The target is a DUF3558 domain-containing protein from Plantactinospora sp. KBS50.

Target sequence: MPVTVSRSGGFAGGAETIAVRADGSWTRKGSGSPRSGSLTAEQRNRLWSLLGDPRLAGEAGTHQRQGCADTYEWTVAAGSTKVDYTECLAPANRPPVAAAVAELVDTATR

Starting nanobody, numbered sequentially along the chain: QVQLVESGGGLVQVGGSLRLSCVVSGSDFSNAIVGWYRQAPGKRREMVADIFFNGNTFYAGSVKGRFTISRDNAKKTSYLQMNNVKPEDTGVYYCRLFNGARYWGQGTQVTVSS

In silico complex, binder last:
Amino acid sequence: MPVTVSRSGGFAGGAETIAVRADGSWTRKGSGSPRSGSLTAEQRNRLWSLLGDPRLAGEAGTHQRQGCADTYEWTVAAGSTKVDYTECLAPANRPPVAAAVAELVDTATR
Amino acid sequence: QVQLVESGGGLVQVGGSLRLSCVVSGSDFSNAIVGWYRQAPGKRREMVADIFFNGNTFYAGSVKGRFTISRDNAKKTSYLQMNNVKPEDTGVYYCRLFNGARYWGQGTQVTVSS
């Protein structure tokens, strides 16, 4: 299942969008030239385990905290599910499956 | 505050076994992903194993079949059973908890000697 992870805000205010296709190929667009690559088999297996977690649909919607300075805003979009959250949320209030997807995709495509 | 305390590191001979433990406090352990990472001198920290809250496990290719990750939710503890260790397994082993944010332990040294 394809997934798109977007990050915006932070101190510099830039935006990045990472698109991962069903075959594990990806593109990352932000500041500078676009990059592309492919996830390893291990990275794909971890990603698909997260995307198949039934809790992900229940995390759909917006999870925000006011008063955060220089925080990143994350969006995870997979199929009809879209999860938006601010990075500065207390851990108990973060959408755990969507945040794990964002973290895996961000790290794997650097 | 979330704390992760690793233990069980030390000297082990090639082909031997060692069991690492990570005790977690200050967090809802049952709804977190727990993992073990390692860092050899001059190398980047690499994933060794993850265990998800539903019991699914994932391993780096270099340790698959030799290492086993497990968790005990009642004790808020994760274990890494290291069998048939190799010199390449030498490094600092870190416990990692992910519950929407990342938390790291201080690390425990594993040294594999011939």

All structures and effects on binding come from a prediction model's assessment of the interface, not from measurement.

What does F52M/N99A do to the starting nanobody? Its Phe52, in CDR2, rests on the target's Ser49 and Leu50, while its Asn99, in CDR3, grazes the target's Pro91.

Result: The modelled interface improves greatly, and this becomes the running best. Met52 lies against target Arg46, Ala99 still grazes Pro91, and binder Ala101 now packs against that proline. A smaller residue 99 may let CDR3 settle closer, but neither mutation can be credited alone.

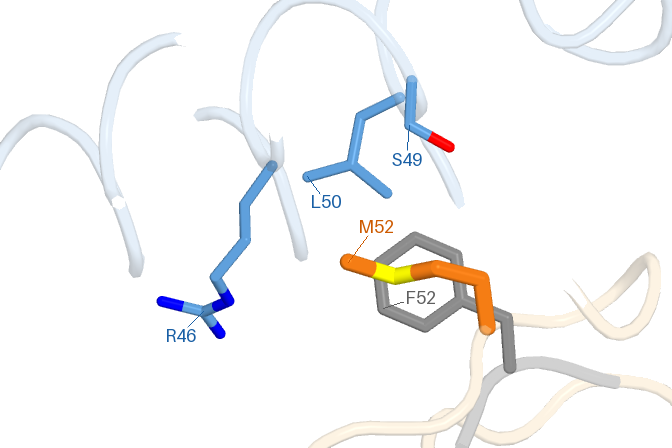
F52M near Arg46, Ser49 and Leu50, with the old side chain gray, the new one orange and target residues blue. Each close-up shows one of several predicted models, with close polar atoms joined by dashes; the text counts only contacts that most of the models share.

How does D50Y/A99S compare with that running best? Binder Asp50, in CDR2, forms a salt bridge with target Arg46, and Ala99 lightly touches Pro91.

Result: Predicted affinity decreases sharply, and the model cannot place the nanobody reliably. Tyrosine is bulky and uncharged, so losing the salt bridge is a plausible cause, though Ser99 may contribute.

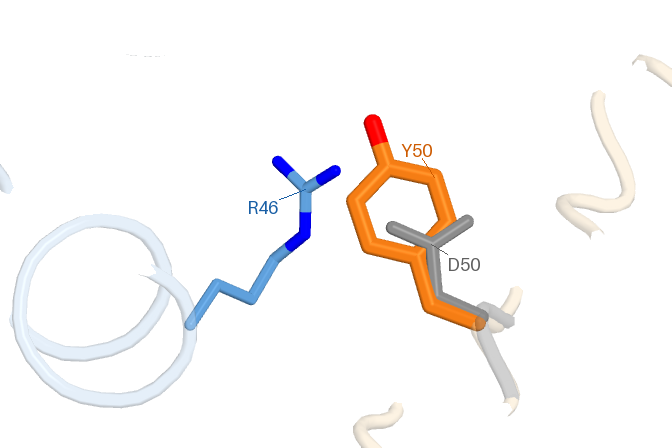
D50Y overlaid on the earlier pose, beside target Arg46.

What happens with F58W? The binder's Phe58, in CDR2, lies across Asn45, Arg46 and Ser49 on a target helix.

Result: The variant is far inferior by the score, with no dependable binding geometry. Tryptophan is also aromatic, but its larger ring system may not fit here.

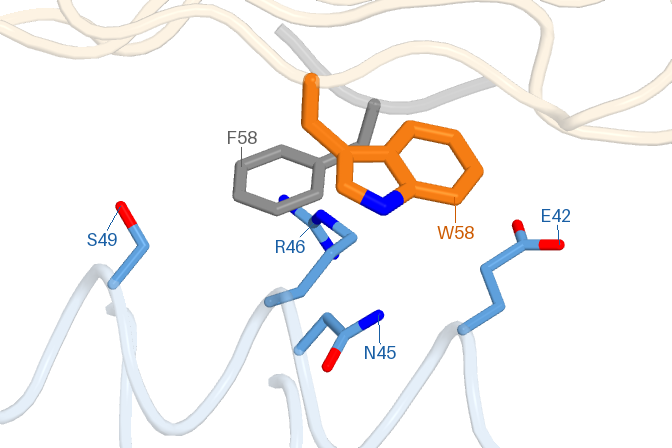
F58W with target Glu42, Asn45, Arg46 and Ser49.

What is the effect of D50E/G100S? Binder Asp50 pairs with target Arg46, and Gly100, in CDR3, makes a backbone hydrogen bond with target Arg94.

Result: The predicted effect is strongly negative, leaving the docking uncertain. Glutamate keeps the charge but reaches farther, and serine adds a side chain where there was none. Either could disturb the fit.

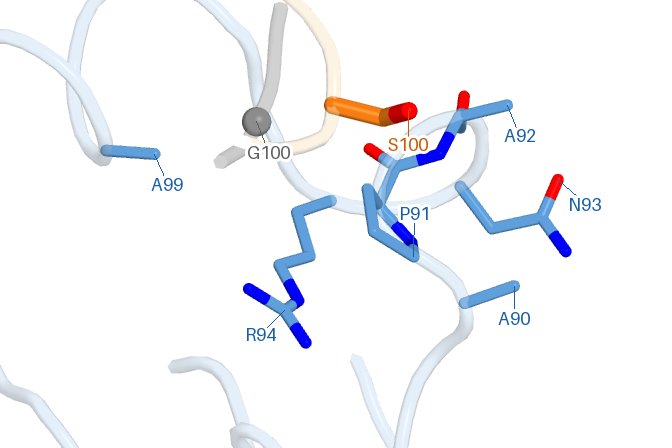
G100S overlaid on the earlier pose, near target Pro91, Arg94 and Ala99.

How does F98Y/Y103V fare? In CDR3, Phe98 sits on the target's Ala99, Ala100 and Glu103, while Tyr103 just brushes its Pro91.

Result: The modelled interface deteriorates badly, and no clear placement emerges. An added hydroxyl may suit the alanine patch poorly, although removing the Tyr103 ring could also unsettle the loop.

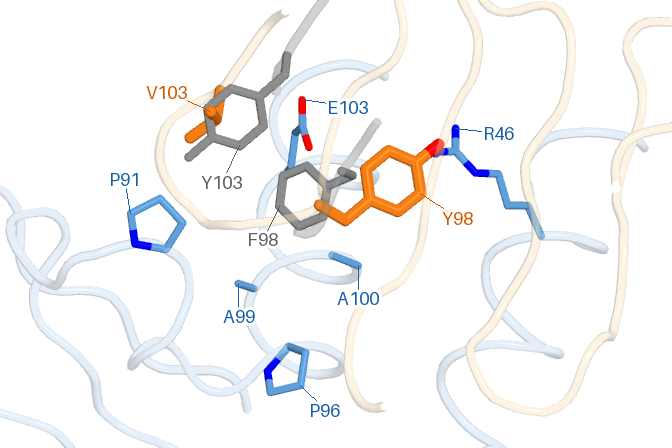
F98Y/Y103V with target Pro91, Ala99, Ala100 and Glu103.

What follows from M52D/A99Y? Binder Met52 leans on target Arg46, and binder Ala99 is at the edge of Pro91.

Result: This is expected to be a much weaker binder, and its position is unresolved. Aspartate might pair with arginine, but it puts charge close to hydrophobic Leu50, while tyrosine may crowd Pro91.

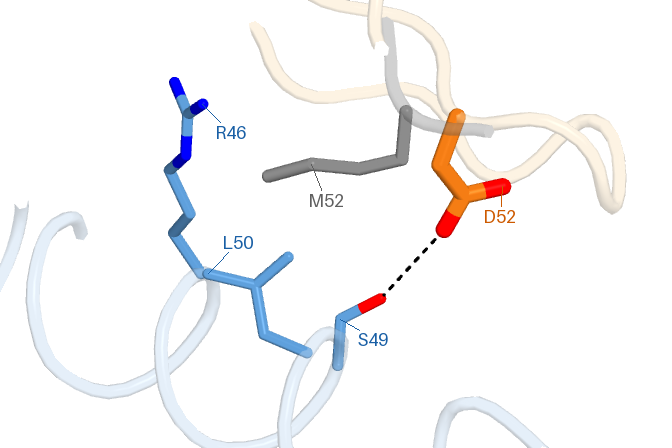
M52D with target Arg46, Ser49 and Leu50.

What does F53M change? In the running best, Phe53 of CDR2 contacts the target's Leu50, Arg55 and Val97.

Result: Predicted affinity increases, and the mutation is carried forward. Met53 packs against Leu50, Pro96 and Val97, and both it and binder Ser30 gain backbone hydrogen bonds with Arg55. A flexible hydrophobic chain probably follows this surface better than a rigid ring.

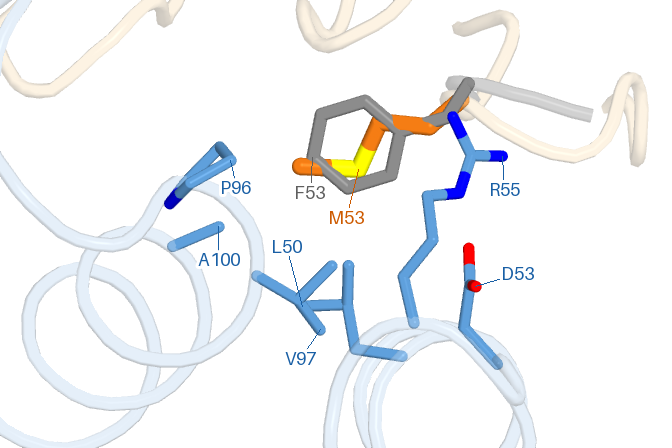
F53M among target Leu50, Arg55, Pro96 and Val97.

Where does R102K/Y103M lead? Arg102, in CDR3, lies against target Glu103 and forms a salt bridge with it, while binder Tyr103 skims Pro91.

Result: The score marks this variant as far inferior, and its orientation is unreliable. Lysine preserves the charge, so the contacts offer no clear explanation. Losing Tyr103 may matter for the loop's shape.

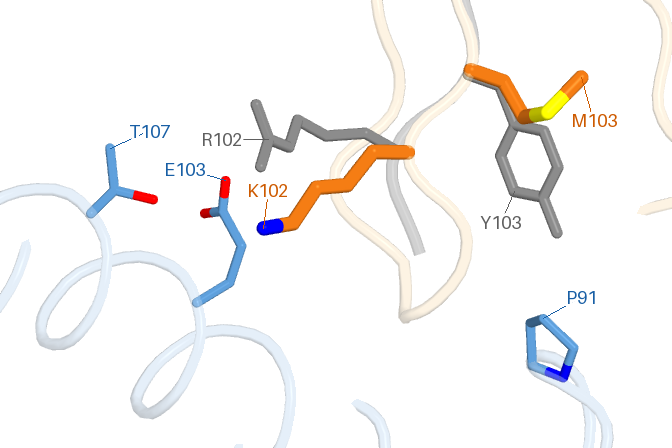
R102K/Y103M overlaid on the earlier pose, near target Pro91, Glu103 and Thr107.

What comes of R96H/F98H? Arg96, in CDR3, also forms a salt bridge with target Glu103, and Phe98 covers the target's Ala99, Ala100 and Glu103.

Result: The modelled interface deteriorates severely, with no convincing complex. Histidine is shorter than arginine and mostly neutral, and it is more polar than phenylalanine, so both contacts may suffer.

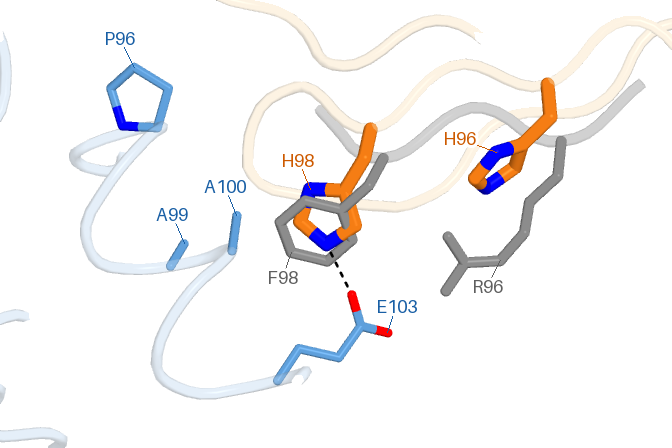
R96H/F98H with target Pro96, Ala99, Ala100 and Glu103.

How does the design respond to F98L/G100A? Binder Phe98 rests on the target's alanine patch, and the Gly100 backbone bonds to target Arg94.

Result: Predicted affinity decreases steeply, and the model finds no trustworthy arrangement. Leucine lacks the flat ring, and even alanine's methyl group may strain or crowd the loop. This step cannot separate the two.

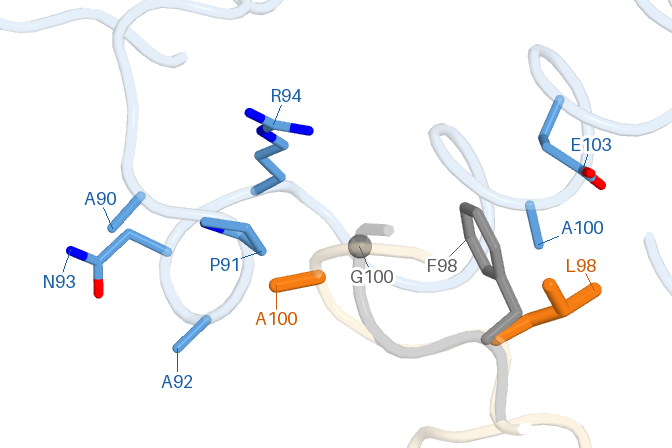
F98L/G100A overlaid on the earlier pose, near target Arg94, Ala100 and Glu103.

What about Y59H/R102P? Binder Tyr59, in CDR2, has only a glancing contact with target Glu42, while Arg102 makes its salt bridge with Glu103.

Result: The predicted effect is positive, giving a new running best. Neither new residue touches the target consistently, so the contacts do not explain the gain. Proline might stiffen CDR3. The Arg102 salt bridge appears dispensable here, with Arg96 still engaging Glu103.

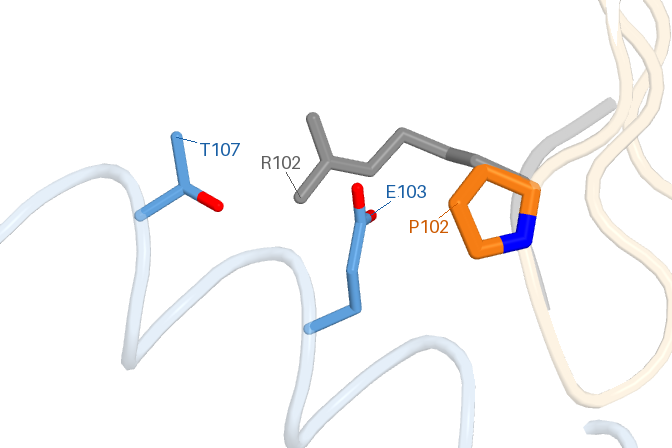
R102P with target Glu103 and Thr107.

What does N54H/F58Q bring? Asn54, in CDR2, hydrogen-bonds to target Ser49, and Phe58 lies over Asn45, Arg46 and Ser49.

Result: A much weaker binder is expected, with no well-defined docking. Glutamine gives up the aromatic face, and histidine may not reproduce the hydrogen bond.

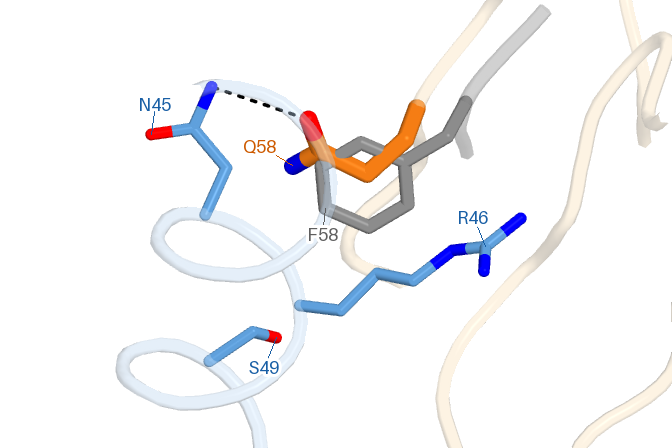
F58Q with target Asn45, Arg46 and Ser49.

What happens with G100N alone? Binder Gly100 supplies the backbone hydrogen bond with target Arg94.

Result: The predicted effect is heavily negative, and the nanobody has no settled position. Together with the serine and alanine variants, this suggests that the site needs glycine's small size or backbone freedom.

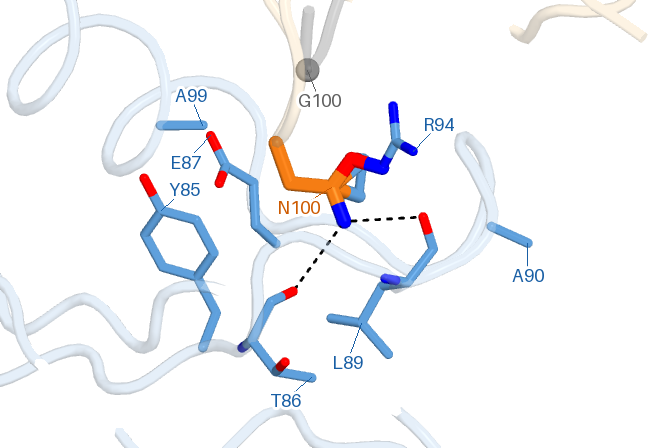
G100N near target Leu89, Ala90, Arg94 and Ala99.

How does S30D/M52F compare? Ser30, in CDR1, has a backbone hydrogen bond with target Arg55, and Met52 now contacts both Arg46 and Leu50.

Result: Predicted affinity is essentially unchanged, so the running best stays. Asp30 only grazes Arg55, while Phe52 keeps both of methionine's partners. Position 52 seems to accept either hydrophobic residue, so the first step's gain may owe much to N99A.

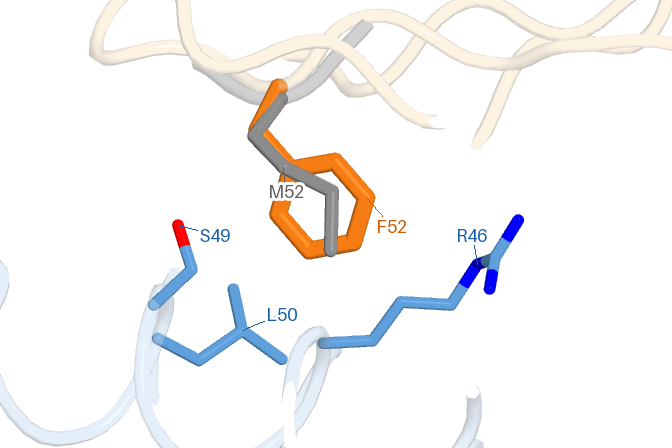
M52F with target Arg46, Ser49 and Leu50.

What is the outcome of R96W? Binder Arg96 holds the salt bridge with target Glu103.

Result: The modelled interface deteriorates greatly, and the placement becomes doubtful. Like histidine, tryptophan cannot match arginine's charged tip, which suggests that this pairing matters.

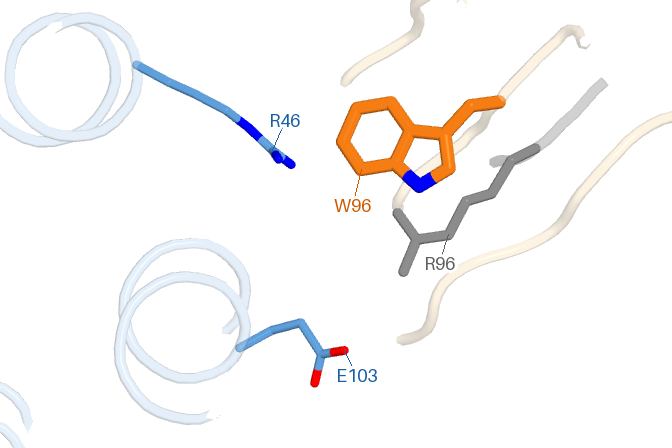
R96W with target Arg46 and Glu103.

What does F58W do in the current running best? Binder Phe58 still spans the target's Asn45, Arg46 and Ser49.

Result: It is again far inferior by the score, without a credible binding mode. The intervening mutations apparently make no room for the larger ring.

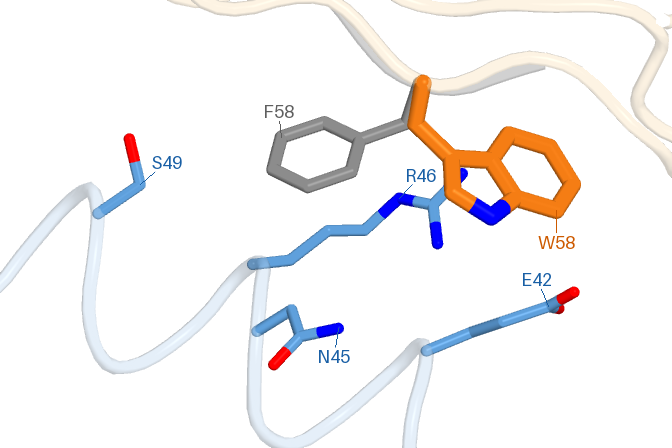
F58W overlaid on the earlier pose, with target Glu42, Asn45, Arg46 and Ser49.

The best design overall carries F52M/F53M/Y59H/N99A/R102P. Its interface is modelled with confidence, and it is expected to be a much stronger binder than the starting nanobody.

Final sequence: QVQLVESGGGLVQVGGSLRLSCVVSGSDFSNAIVGWYRQAPGKRREMVADIMMNGNTFHAGSVKGRFTISRDNAKKTSYLQMNNVKPEDTGVYYCRLFAGAPYWGQGTQVTVSS

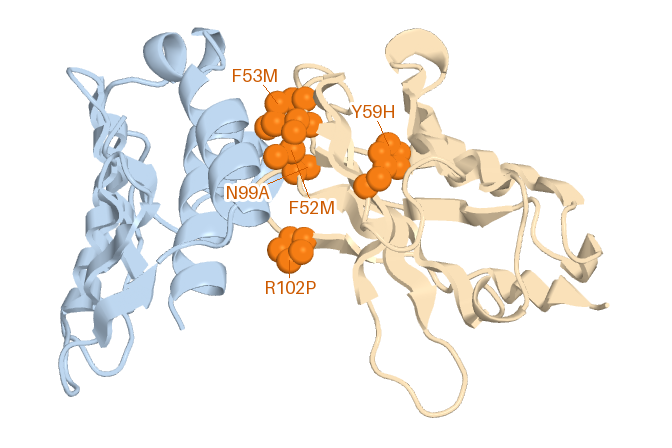
The final complex, with the target pale blue, the binder pale orange and the mutated side chains as orange spheres.

The predictions favor a binder that answers two target charges, with Asp50 facing Arg46 and Arg96 facing Glu103. They favor phenylalanine at binder position 58, over Asn45, Arg46 and Ser49, and at 98, over the target's Ala99 and Ala100. Methionine suits position 53, against Leu50, Pro96 and Val97, while either methionine or phenylalanine serves at 52. Gly100 bonds to target Arg94, with small alanines on either side near Pro91. Binder Ser30 and Asn31 add hydrogen bonds to Arg55, as Asn54 and Asn56 do to Ser49.

The clearest things to avoid are tryptophan at 58 or 96 and replacing Gly100. Changes to Asp50, Phe98 or Tyr103 and a charge at 52 also look unfavorable, although these appear only in paired mutations.